Student: A helix of this target, a gammaproteobacterial lactate/malate dehydrogenase N-terminal domain, carries a glutamate flanked by hydrophobic side chains. How does the nanobody meet it?
Target: MKEINVAVTGGAGQIAYSLLPRLVSGETFGVDTKVNLRLIEIPQVVDKLEGTIMELIDCGFEQTGSLLATADIKEGVKDAHWVLLVGSIPRGIVV
Starting nanobody: QVQLVESGGGLVQTGGSLRLSCAASGRTDDIGRVGWFRQAPGKEREFVSSIRWSGDSTFYANSVKGRFTISRDNAKNTVYLQMNSLKAEDTAVYYCAALKPYYLGIVEESAYDYWGQGTQVTVSS

The predicted pose of the binder on its target:
Amino acid sequence: MKEINVAVTGGAGQIAYSLLPRLVSGETFGVDTKVNLRLIEIPQVVDKLEGTIMELIDCGFEQTGSLLATADIKEGVKDAHWVLLVGSIPRGIVV
Amino acid sequence: QVQLVESGGGLVQTGGSLRLSCAASGRTDDIGRVGWFRQAPGKEREFVSSIRWSGDSTFYANSVKGRFTISRDNAKNTVYLQMNSLKAEDTAVYYCAALKPYYLGIVEESAYDYWGQGTQVTVSS
Repeated sequence: MKEINVAVTGGAGQIAYSLLPRLVSGETFGVDTKVNLRLIEIPQVVDKLEGTIMELIDCGFEQTGSLLATADIKEGVKDAHWVLLVGSIPRGIVV
Repeated sequence: QVQLVESGGGLVQTGGSLRLSCAASGRTDDIGRVGWFRQAPGKEREFVSSIRWSGDSTFYANSVKGRFTISRDNAKNTVYLQMNSLKAEDTAVYYCAALKPYYLGIVEESAYDYWGQGTQVTVSS
């Protein structure tokens, strides 16, 4: 199974709620592709991603790789093959 | 830095109980979640349970749901793992680990920056 790294900005938003399962279920990148997911949100919102990550883990899709969420945009996009700009990218001292 | 010290491990019979403690010291404002991992002989370290440092959010591996309960005492900067209905398969070295705030790799061992030295739990029949 090949692996790809996908970063998503605005991961706590309502659009991301319906998108994320499709990214890690094999629907988006194919059933033979494992997806490592990096969710990026601002510090005020990133805690909402805790529940989202727990739900994705509980779904148990074979195509789900690592699940990480961070408010550090540099860390979130590190080694990404794809960056999906669903919400605005946080600005500031995150470098 | 954050220092984590586990205690409470030991030898117990199948069906028995133990309570593990993880005492945190140092920069405890640098803790977002505290988790427990375990490593049985010849196996990779695996996630057991975690709890948010400043809230009630908990998460459990399927293999321990209903048997283990994670809790915290912020006055003592300590996280507990109550292990009930212990099985031989629970025999392992148990490690306490901490995630930084705003960095959520809940089950991802590599995301945890701070680690204790481990405490041995042995379940015999």

Tutor: Numbering sequentially along each chain, that is the target's E50, salt-bridged to the binder's R33 in CDR1 and R52 in CDR2. CDR3 lies between that helix and the target's L67–T70 strand. Every structure and binding effect here is computed, not measured.

Student: Take the binder's CDR3 first. What about Y102L with L104I?

Tutor: Y102 touches target P43 and V46, and L104 touches L49, E50 and A69; their backbones hydrogen-bond to A71 and A69, respectively. The variant ranks far lower, with no reliable pose. Either change could disturb that backbone pairing.

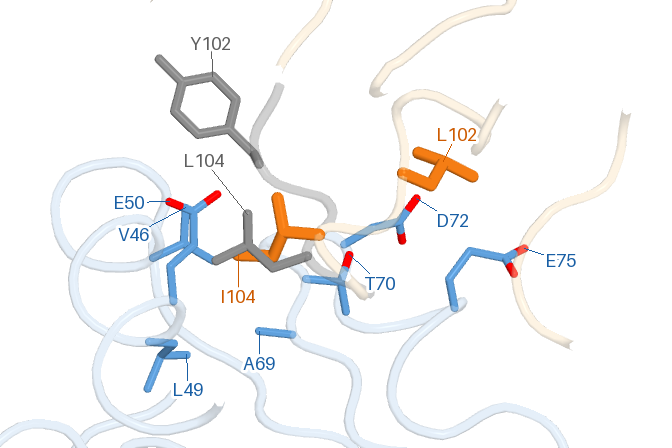
Y102L and L104I near target V46, E50 and A69, with old side chains gray, new ones orange and target residues blue. Throughout, dashed lines are the polar contacts of just the one model drawn; only those that persist from model to model count as bonds in the text.

Student: And R33K with Y103R?

Tutor: R33 pairs with target E50, while Y103 rests on T70 and E75. Predicted binding is much weaker, and the complex is uncertain. Lysine keeps the charge but may lack arginine's reach; R103 could equally be responsible.

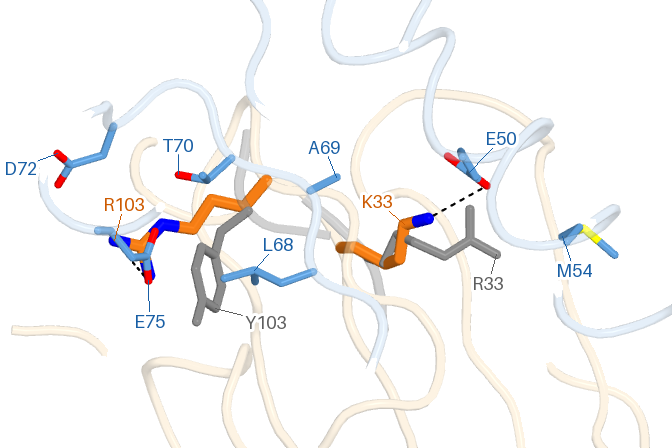
R33K and Y103R with target E50, T70 and E75.

Student: What about methionines, L104M and A111M?

Tutor: L104 sits against target L49, E50 and A69, whereas A111 only grazes L68. The pair is predicted to be strongly deleterious. No convincing placement emerges, perhaps because long, flexible side chains fit poorly here.

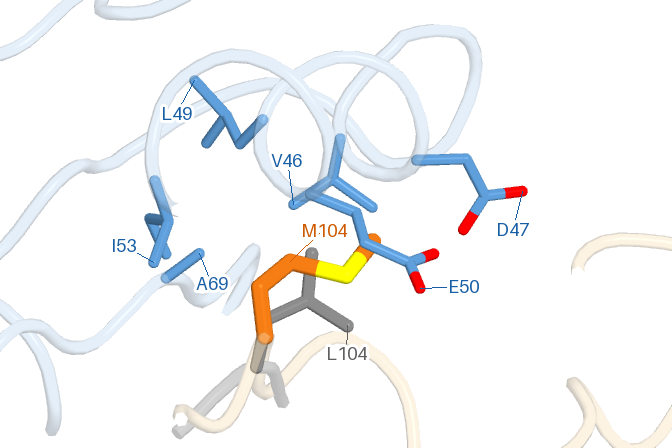
L104M amid target V46, L49, E50 and A69.

Student: Suppose Y103L accompanies L104I.

Tutor: These replace the tyrosine on target T70 and E75 and the leucine beside A69. This variant outperforms the start by far in silico and becomes the parent sequence. L103 lies on L68, and I104 meets V46, E50 and A69, keeping the backbone bond. Binder Y102 shifts toward T70 and E75, while framework K65 loses its salt bridge to target D58. Aliphatic packing along the strand may help, and since L104I also appeared in a much poorer variant, its neighbors seem to matter.

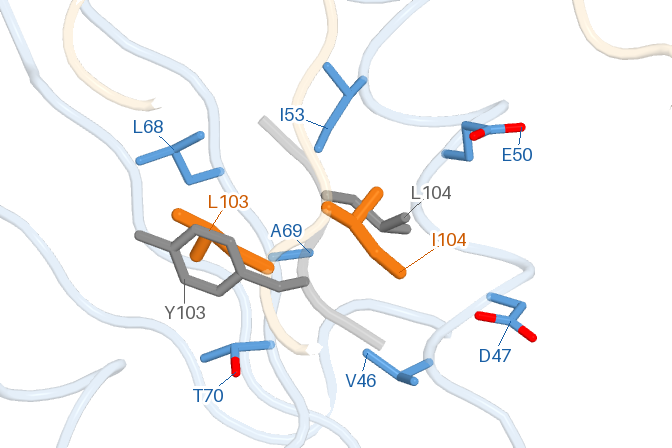
Y103L and L104I beside target V46, E50, L68 and A69.

Student: From there, I104L with I106P?

Tutor: I104 pairs with target A69, and I106 covers E50, M54 and I57. The variant ranks far lower and has no dependable pose. Leucine was accommodated at 104 initially, so I suspect proline, which restricts the backbone and offers less surface.

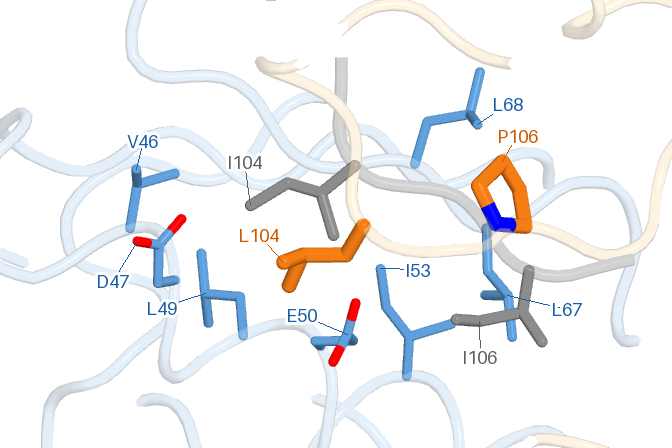
I104L and I106P near target V46, E50 and I53, overlaid on the parent's pose.

Student: How about R52K and I104G?

Tutor: R52 bridges to target E50; I104 fills the space by V46 and A69. Together they are predicted to be very harmful, leaving the docking unresolved. Glycine presumably empties that space, and lysine may hold E50 less well.

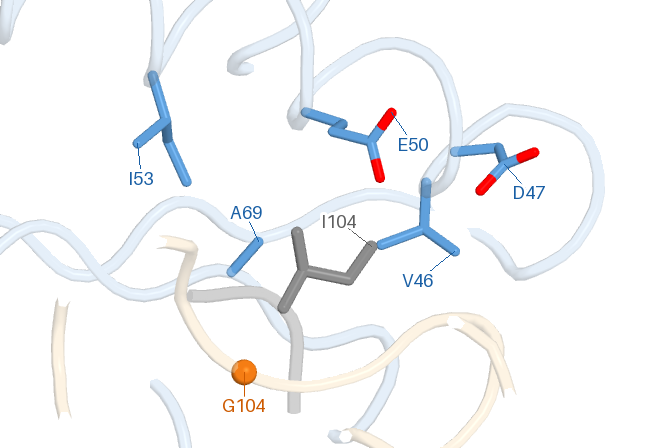
I104G beside target V46, E50 and A69.

Student: What happens with Y102V and E108D?

Tutor: Y102 touches target E75 and bonds through the backbone with T70. E108 lies on S66 and L68, hydrogen-bonding to L67's backbone. Predicted binding is stronger, so both substitutions enter the parent sequence. Those bonds survive, V102 rests on D72, and binder L103 moves from L68 to E75. Shorter side chains may settle more easily along the strand, though neither is tested alone.

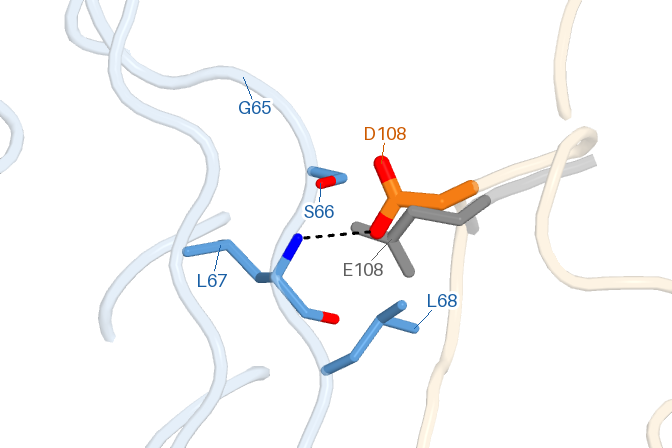
E108D alongside target S66, L67 and L68.

Student: And S57T, L99G, G105T and S110P together?

Tutor: S57, in CDR2, hydrogen-bonds to target E50. G105 brushes L67 and L68, while L99 and S110 make no lasting contact. The set is predicted to be beneficial and is carried forward. T57 trades the hydrogen bond for packing on M54; the other three still contribute little directly. Binder L103 and D108 gain L68, and I106 gains I53, possibly through a reshaped CDR3. The credit can't be divided.

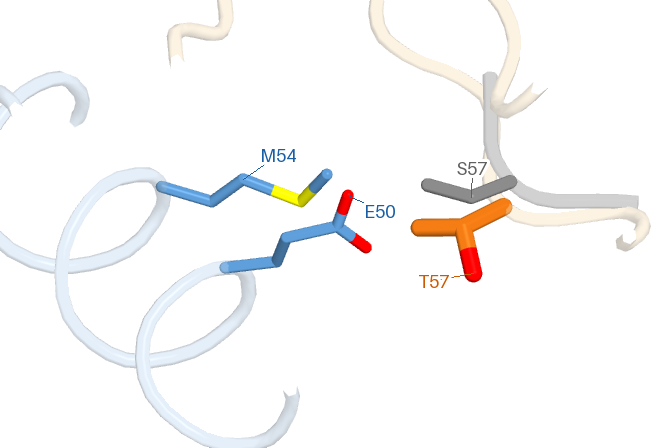
S57T next to target E50 and M54.

Student: What of F59W with I106L?

Tutor: F59, in CDR2, covers target M54 and I57; I106 touches those plus E50 and I53. The variant underperforms badly in silico, without a trustworthy pose. A bigger ring or relocated branch could spoil the fit on this hydrophobic helix face.

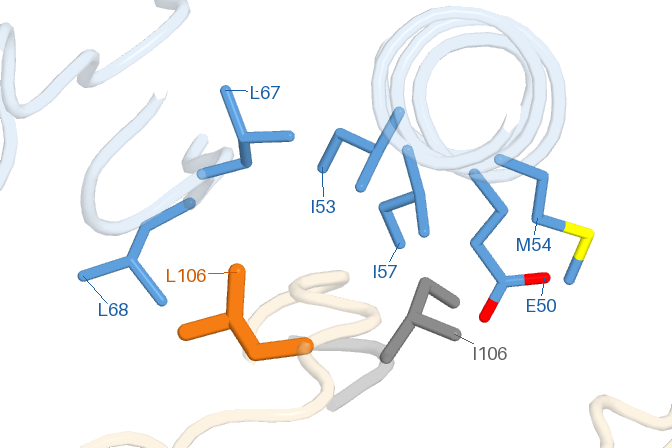
I106L facing target I53, M54 and I57, overlaid on the parent's pose.

Student: Then R33K with T57M?

Tutor: R33 pairs with target E50, and T57 leans on M54. Predicted binding is far weaker, with no clear placement. Both variants containing K33 fare poorly, which suggests arginine matters, although methionine might crowd the helix.

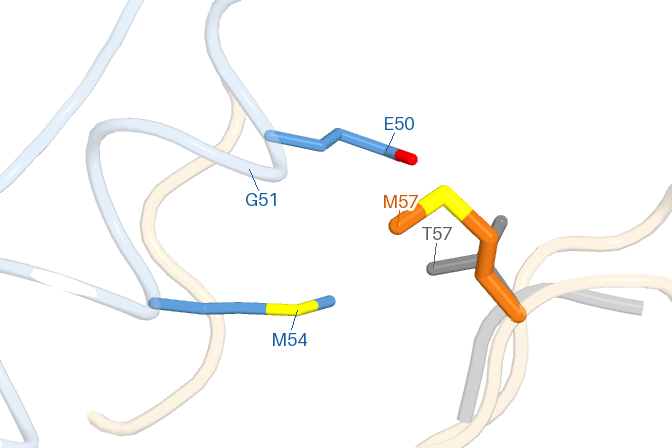
T57M near target E50 and M54, overlaid on the parent's pose.

Student: What if F59W comes with V102I?

Tutor: F59 sits on target M54 and I57, and V102 on D72. This is predicted to be neutral, so the parent sequence stays. W59 additionally reaches D58, and I102 keeps valine's contacts. Tryptophan apparently fits, pointing to I106L as the likelier problem earlier.

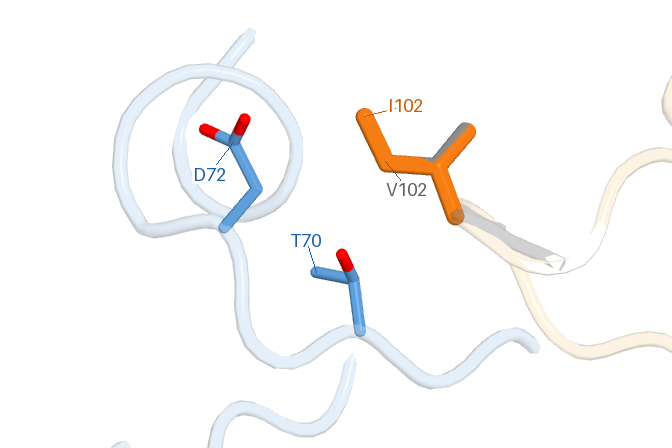
V102I beside target T70 and D72.

Student: How do R52G and L103F fare?

Tutor: R52 supplies a salt bridge to target E50, and L103 touches L68 and E75. The variant ranks much lower. Neither new residue keeps a stable contact. Losing a charged partner for E50 is a plausible cause, though the ring may contribute.

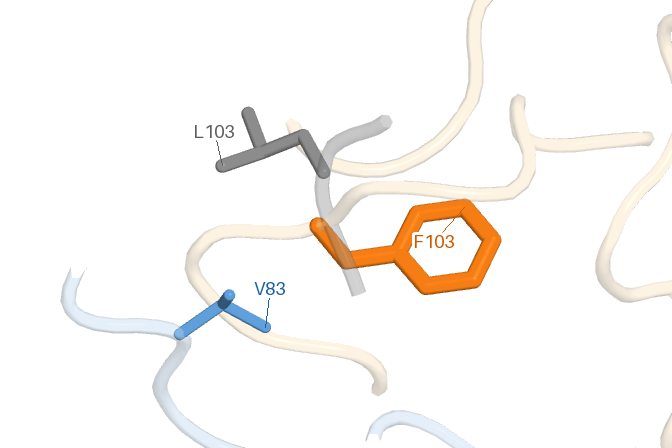
L103F with target V83, the parent overlaid on the variant's pose.

Student: And L103Y with V107T?

Tutor: L103 spans target L68 and E75, while V107 rests on I57. The combination is predicted to be strongly deleterious. Yet Y103 adds T70 and a hydrogen bond to E75, and T107 still touches I57. The contacts don't explain this; perhaps threonine's hydroxyl suits that nonpolar neighbor poorly.

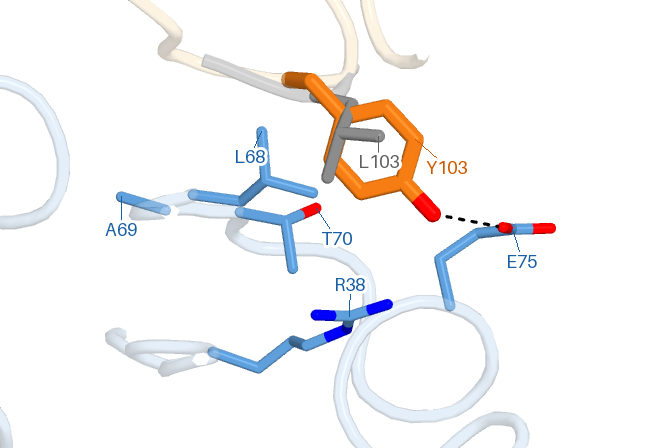
L103Y against target L68, T70 and E75.

Student: Consider L103P, T105P, I106R and V107N.

Tutor: L103 contacts target L68 and E75, T105 skims the strand, and I106 and V107 cover the helix around I57. Predicted binding is much weaker, and no credible complex forms. Prolines may distort the loop, while arginine and asparagine bring polar groups to a greasy surface.

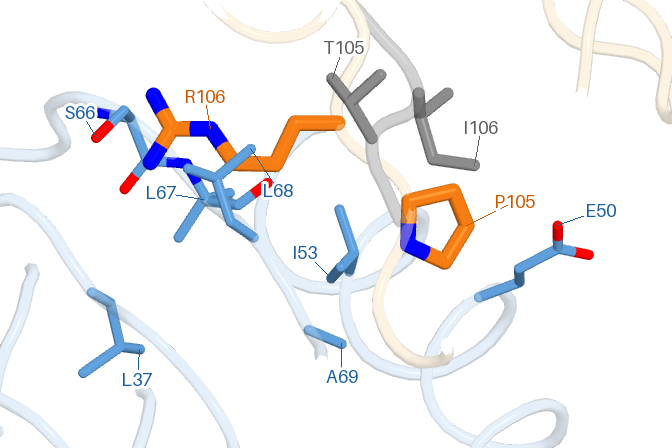
T105P and I106R near target I53, L67 and L68, overlaid on the parent's pose.

Student: What about L103K with I104V?

Tutor: L103 lies on target L68 and E75; I104 on V46, E50 and A69. The pair ranks far lower. K103 does form a salt bridge with E75, and V104 keeps its backbone bond, but binder V102 switches its bond from T70 to A71 and I106 loses E50. That rearrangement may cost more than an exposed salt bridge returns.

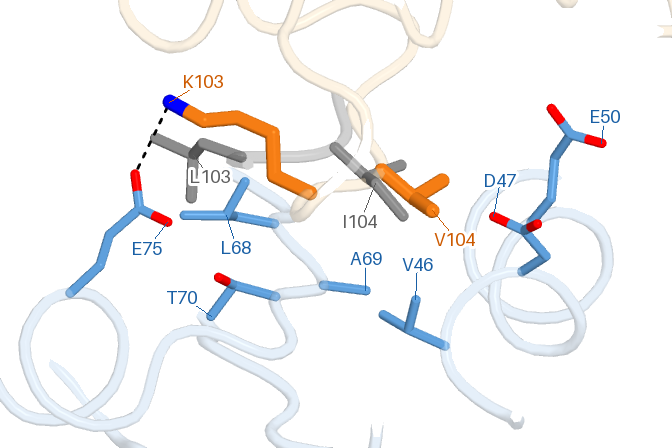
L103K and I104V with target V46, E50, A69 and E75.

Student: And I104S with T105I?

Tutor: I104 nestles between target V46 and A69, while T105 scarcely meets L67 and L68. These are predicted to be very harmful, with the pose left in doubt. As with glycine, a small residue at 104 probably sacrifices hydrophobic packing.

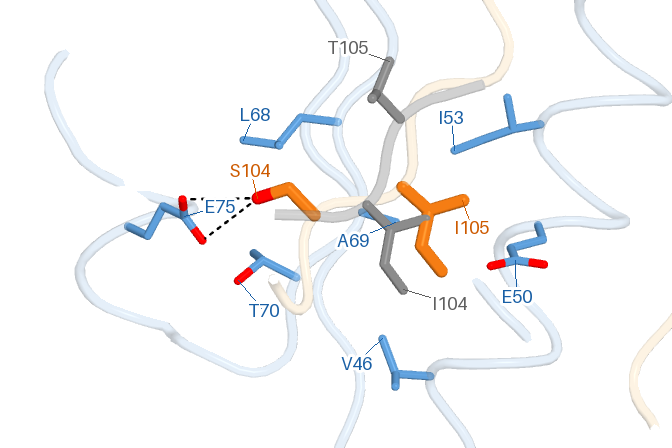
I104S and T105I near target V46, L68 and A69.

Student: What does R52Q with D108L do?

Tutor: R52 pairs with target E50, and D108 hydrogen-bonds to L67's backbone. The variant greatly underperforms in silico and cannot be placed reliably. Glutamine lacks the charge and leucine cannot accept a side-chain hydrogen bond, so either loss could matter.

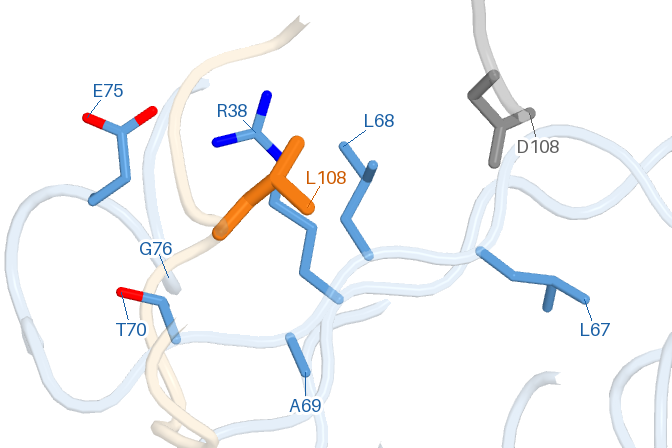
D108L by target L67 and L68, overlaid on the parent's pose.

Student: Which design comes out best overall?

Tutor: The one carrying S57T, L99G, Y102V, Y103L, L104I, G105T, E108D and S110P. It ranks far higher than the start, with a confidently predicted interface.
Final nanobody: QVQLVESGGGLVQTGGSLRLSCAASGRTDDIGRVGWFRQAPGKEREFVSSIRWSGDTTFYANSVKGRFTISRDNAKNTVYLQMNSLKAEDTAVYYCAAGKPVLITIVDEPAYDYWGQGTQVTVSS

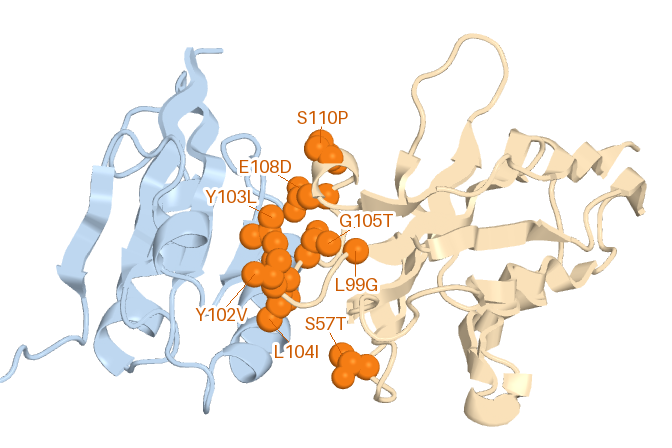
The final complex, target pale blue and binder pale orange, with side chains that differ from the start as orange spheres.

Student: So what does this target want?

Tutor: The predictions favor arginines at binder positions 33 and 52 for target E50. The helix face of I53, M54 and I57 suits hydrophobic cover: an aromatic at 59, isoleucine at 106 and valine at 107, with T57 alongside. Along the strand, they favor valine or isoleucine at 102, leucine at 103, isoleucine at 104 with its backbone paired to A69, and aspartate at 108 bonding to L67's backbone.

They disfavor replacing either arginine, shrinking 104, putting prolines within 103–106, or placing polar residues on the hydrophobic face. Variants that add polar bonds from 103 to target E75 also rank lower. Since substitutions always come in groups, each single-position preference remains an inference.